# A nanobody against a HicA family toxin

The target was a type II toxin-antitoxin system HicA family toxin.

Target sequence: MPKLPRANALKHIAAFNRAGLVENHIEGSHHILVKSGSQIHLSIPVHSGKDLGIGLLRRLIEKAGMTHEEYCMYFSKKR

Starting nanobody, numbered sequentially rather than by an antibody scheme: QLQLVESGGGLVQPGGSLRLSCAASGFTDSDYDMAWVRQPHGKGLEYIATIFLDDGSTWYSDSVKGRFTISRDNAKNTLYLQMNSLKPEDTAMYYCARLRYRAGRISVDYKGQGTQVTVSS

All structures and effects on binding described here were predicted by a model, not measured in a laboratory.

## The CDR3 loop

Following I106->P in the nanobody, predicted binding was greatly reduced, so the starting design remained the template, the best design so far. I106 had rested against target E70, M73 and Y74, with a backbone hydrogen bond to E70, whereas the variant could not be placed reliably. Proline restricts the backbone and has no amide hydrogen, either of which could have upset this arrangement.

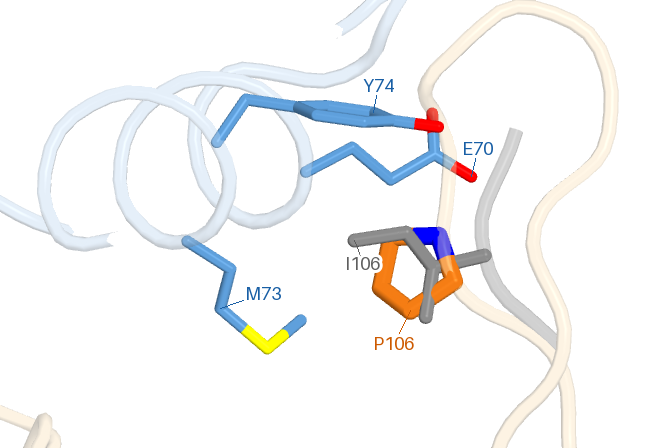
I106->P laid onto the template's pose, with the old side chain in gray, the new one in orange and target E70, M73 and Y74 in blue. Each close-up shows one of several predicted models, with close polar atoms joined by dashes; some don't hold up in repeat predictions, and the text doesn't count them.

For the G104->F variant, the computed verdict was a severely impaired binder. The backbone of G104 had formed a hydrogen bond with that of target A19, and no dependable binding mode emerged with phenylalanine. Such a close approach probably left little room for a ring, or required a turn that glycine makes most easily.

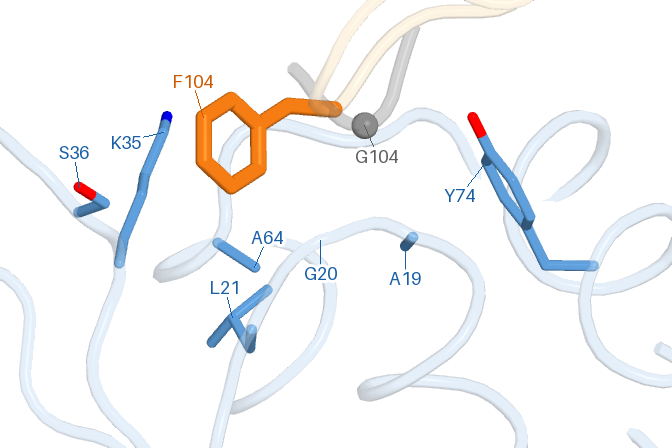
G104->F among target A19, G20, L21, K35, S36, A64 and Y74.

## The CDR2 region and the target helix

When it came to W59->M, modelled binding got much worse. The broad indole of W59 had covered E69, C72, M73 and S76 along a target helix. With methionine the nanobody's position became uncertain, suggesting that a thin, flexible chain could not replace that flat surface despite being hydrophobic.

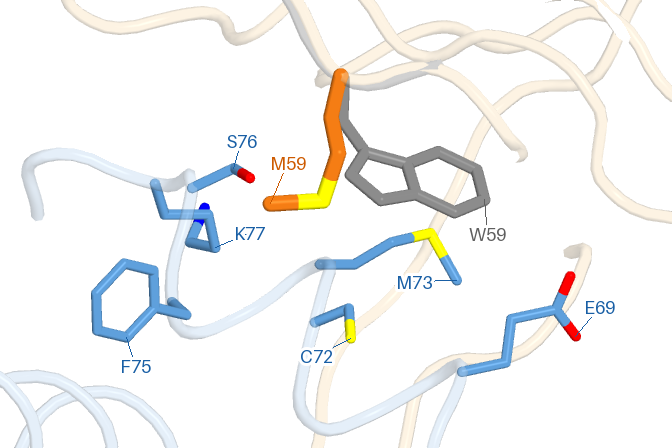
W59->M laid onto the template's pose, near target E69, C72, M73 and S76.

Given F52->D, the model expected sharply diminished binding. F52 had lain against target M73, S76 and K77, and the variant yielded no convincing complex. Although a lysine was nearby, any attraction to it apparently failed to make up for losing the ring and bringing a charge close to methionine.

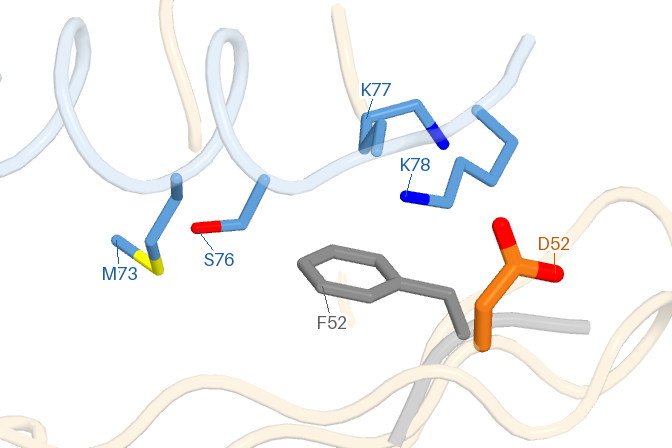
F52->D laid onto the template's pose, with target M73, S76, K77 and K78.

Following F52->W, predicted binding was essentially unaltered, and the template kept its phenylalanine. Tryptophan preserved the packing against target M73 and K77 and formed a hydrogen bond to S76. However, binder D54 lost its contacts with target R79, and binder R105 lost its backbone hydrogen bond to target Y74. A larger aromatic ring thus seemed acceptable, with gains and losses perhaps cancelling.

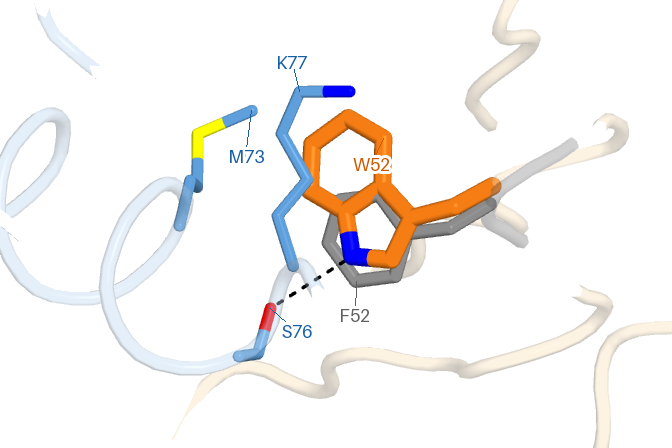
F52->W beside target M73, S76 and K77.

## Side chains facing target E70 to K77

The verdict on R105->N was a binder predicted to be far weaker. R105 had lain along target E70 and formed a salt bridge with it, while its backbone bonded to target Y74. The variant had no well-defined placement, plausibly because short, neutral asparagine offered neither the reach nor the charge to pair with the glutamate.

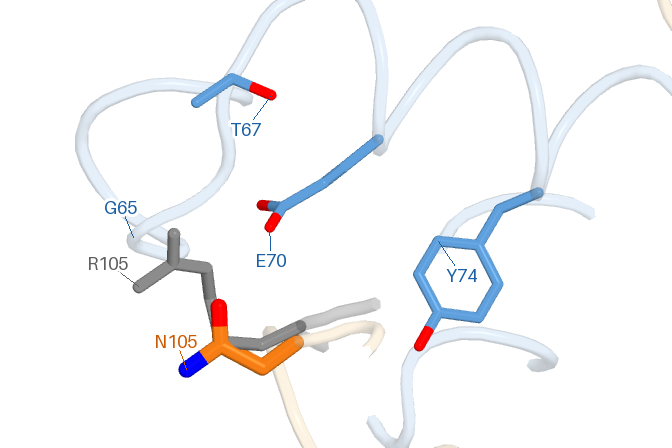
R105->N with target G65, T67, E70 and Y74.

As for I106->N, computed binding got much worse. The model could no longer settle on a complex once the isoleucine against target E70, M73 and Y74 was replaced. Asparagine is similar in size and can make ordinary backbone hydrogen bonds, so this result pointed to a need for the nonpolar side chain itself.

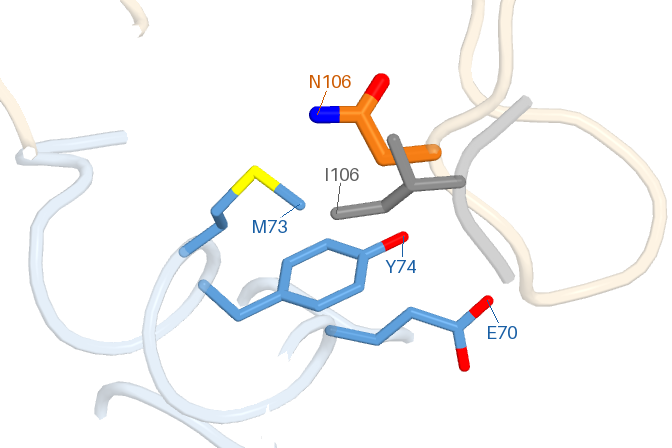
I106->N laid onto the template's pose, facing target E70, M73 and Y74.

With R105->W, the model expected greatly diminished binding. Tryptophan could not reproduce the salt bridge to target E70, and the binding geometry was left in doubt. Since a small and a large neutral residue had both fared poorly, bulk alone was unlikely to be what arginine supplied.

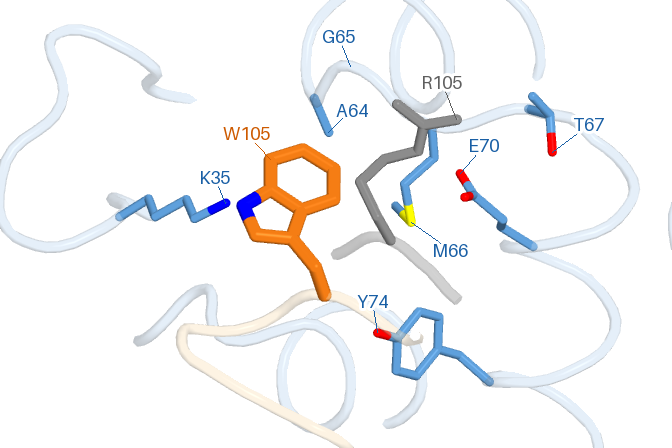
R105->W among target K35, A64, G65, M66, T67, E70 and Y74.

Following F52->V, predicted binding fell steeply. Valine kept the position hydrophobic, yet no trustworthy complex resulted. Its short, branched side chain probably could not span target M73, S76 and K77 as the aromatic rings had.

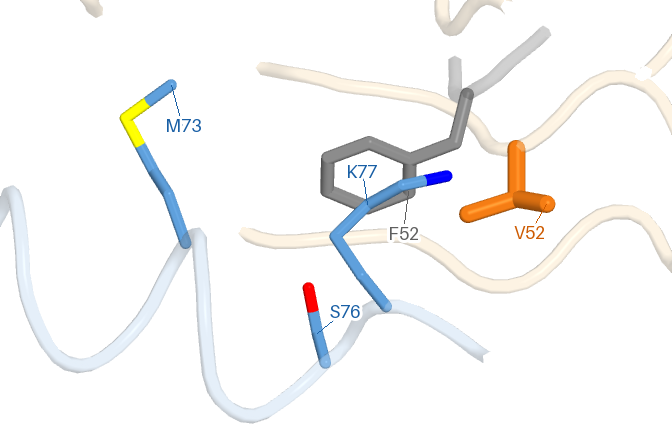
F52->V next to target M73, S76 and K77.

On the I106->G variant, the model's verdict was a heavily impaired binder. The mutation removed the side chain that had met target E70, M73 and Y74, and the nanobody found no clear position. Lost hydrophobic packing was a likely cause, possibly compounded by a looser loop.

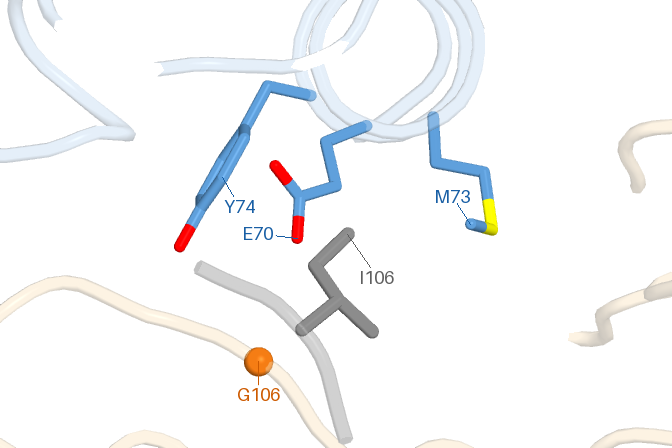
I106->G laid onto the template's pose, alongside target E70, M73 and Y74.

When it came to Y101->G, predicted binding got worse, though less drastically than with glycine at position 106. Y101 had leaned on target Y74 and K77, and without it the modelled complex was unreliable. This patch appeared to benefit from a side chain covering it. The template was still the starting design.

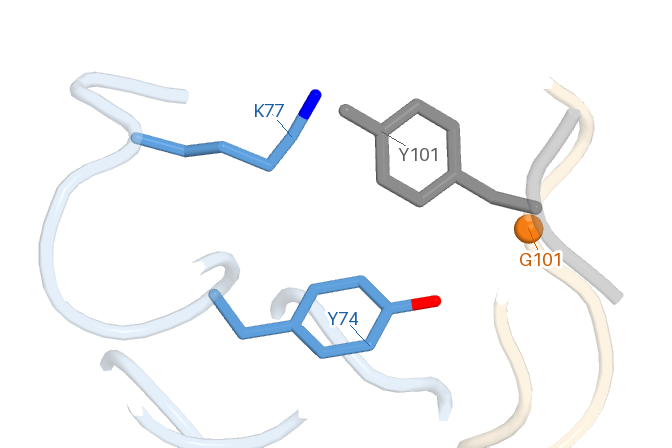
Y101->G with target Y74 and K77.

## In and around the CDR2 and CDR3 contacts

Given S57->G, the model expected improved binding, and this variant became the template. S57 had only grazed target S76 and K78. Glycine kept a faint contact with K78, while binder D54 lost its hydrogen bond to the backbone of target R79. These contacts did not explain the gain, although glycine may have let the CDR2 turn adopt a less strained shape.

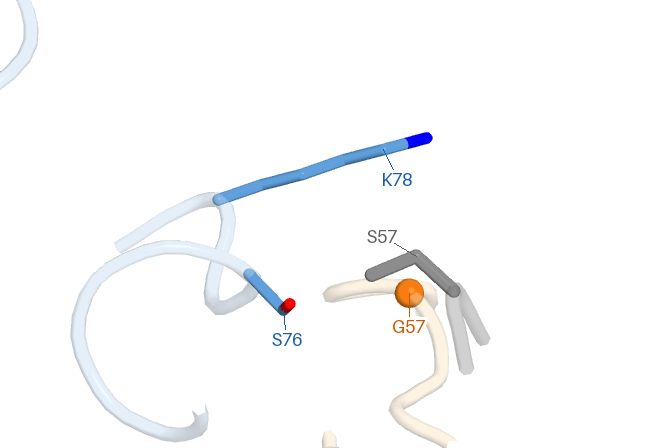
S57->G near target S76 and K78.

Following R102->S on the new template, computed binding was about the same, and the mutation was not carried forward. Neither arginine nor serine made a lasting contact with the target. Even within a loop central to the interface, a long, charged side chain could apparently be spared when it had no partner.

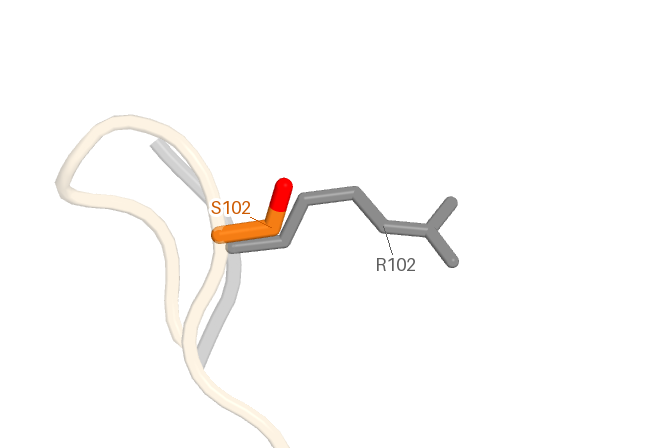
R102->S, with no target residue close enough to be drawn.

For F52->I, the predicted verdict was a far poorer binder. Replacing the ring that met target M73, S76 and K77 again left the complex unresolved. Isoleucine is larger than valine and strongly hydrophobic, so the four substitutions together suggested that this site preferred a flat aromatic face.

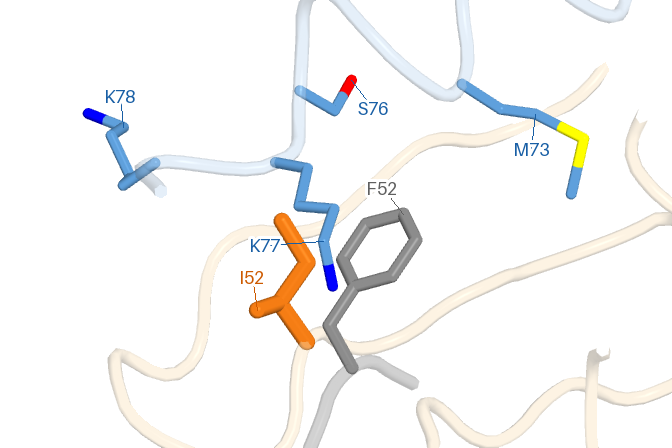
F52->I beside target M73, S76, K77 and K78.

In the case of R105->K, modelled binding got much worse. Arginine had provided packing and a salt bridge at target E70, and lysine gave no credible complex despite keeping the charge. Taken with asparagine and tryptophan, this implied a need for the guanidinium group, whose planar shape and multiple hydrogen bond donors suit a carboxylate.

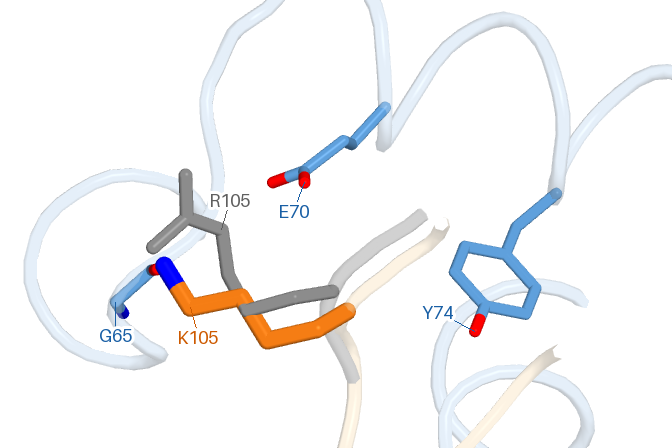
R105->K with target G65, E70 and Y74.

Given G56->T, the model expected diminished binding, and glycine was retained. In the template, G56 and target K78 shared a hydrogen bond between their backbones, whereas threonine merely brushed K78. A branched residue permits fewer backbone angles and may have pulled the turn out of bonding position.

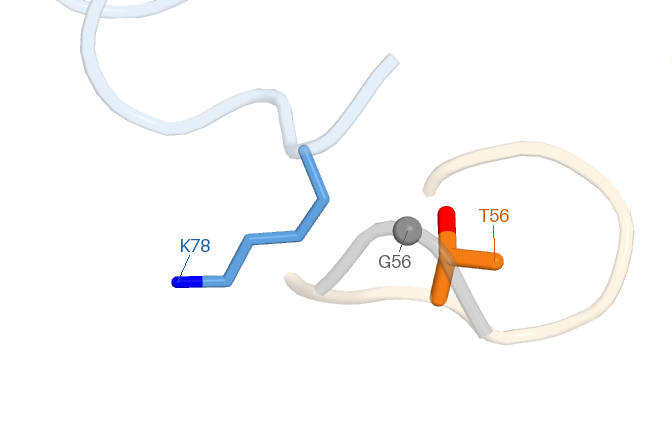
G56->T next to target K78.

## CDR3 beside target K35 and Y74

Following A103->G, predicted binding was enhanced, and the mutation joined S57->G in the template. Alanine and glycine both made a backbone hydrogen bond to target K35, so the contacts offered no explanation. Removing the methyl group might have eased the bend of the loop next to binder G104.

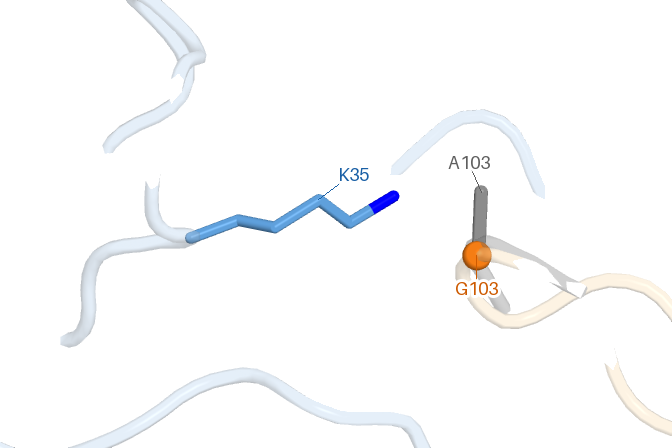
A103->G beside target K35.

For Y101->M, the computed verdict was an improved binder, and this mutation was also kept. In the template, tyrosine had packed only against target Y74, whereas methionine reached M73, Y74 and K77. The backbones of binder R102 and R105 also gained hydrogen bonds to target Y74, and binder G104 regained its bond to the backbone of target A19. A flexible nonpolar chain probably fitted this patch better than the ring and helped the loop settle, while supplying the coverage that glycine had lacked.

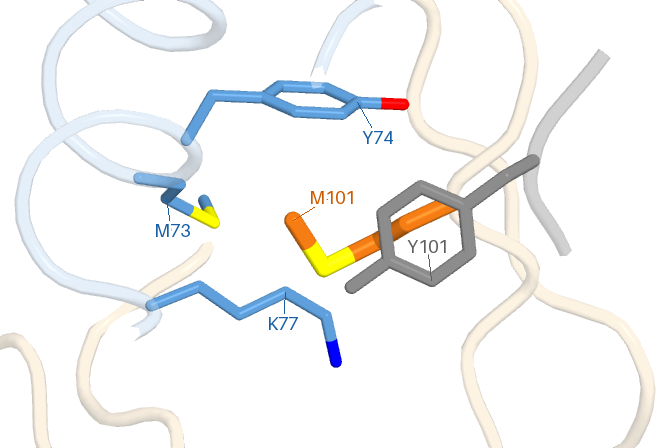
Y101->M against target M73, Y74 and K77.

## What the target wanted from a binder

The best design overall was S57->G + A103->G + Y101->M. It was predicted to bind far better than the starting nanobody, and its interface was modelled with confidence.

Final sequence: QLQLVESGGGLVQPGGSLRLSCAASGFTDSDYDMAWVRQPHGKGLEYIATIFLDDGGTWYSDSVKGRFTISRDNAKNTLYLQMNSLKPEDTAMYYCARLRMRGGRISVDYKGQGTQVTVSS

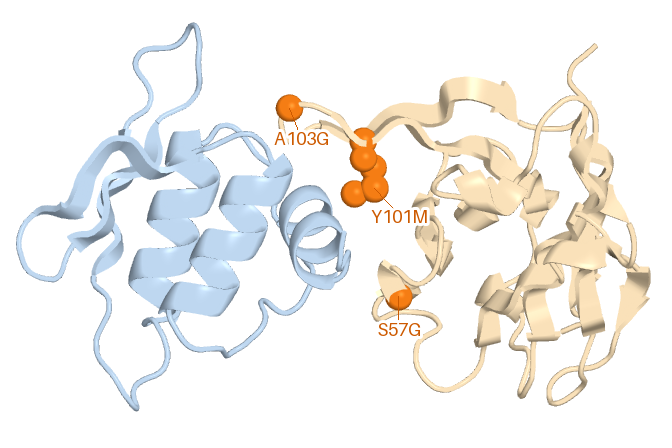
The whole final complex, with the target in pale blue, the binder in pale orange and the side chains that differ from the start as orange spheres.

The predictions favored a binder that covered the target helix around M73 and Y74 with nonpolar side chains of particular shapes. Binder position 52 called for an aromatic ring, either phenylalanine or tryptophan. Tryptophan was preferred at 59 and isoleucine at 106, while at 101 methionine outperformed tyrosine. Beside this patch, target E70 was best served by arginine at binder position 105. The final model also had binder D33 in a salt bridge with target K77, binder Y47 against target E69 and M73, and binder D62 bonded to the backbone of target K3, but these positions were never varied.

In the binder's turns, the predictions favored glycine at 56, 57, 103 and 104. All but G57 formed hydrogen bonds to the target through the backbone, as did R102, whose side chain seemed to matter little.

The changes to avoid, according to the model, were aliphatic or acidic replacements for the ring at 52, methionine at 59, and proline or a polar residue such as asparagine at 106. It also disfavored added bulk at 56 or 104 and every replacement tried for R105, including lysine. Glycine was predicted to help where the old side chain had contributed little contact, and to hurt at 101 and 106, where it stripped away packing against the target.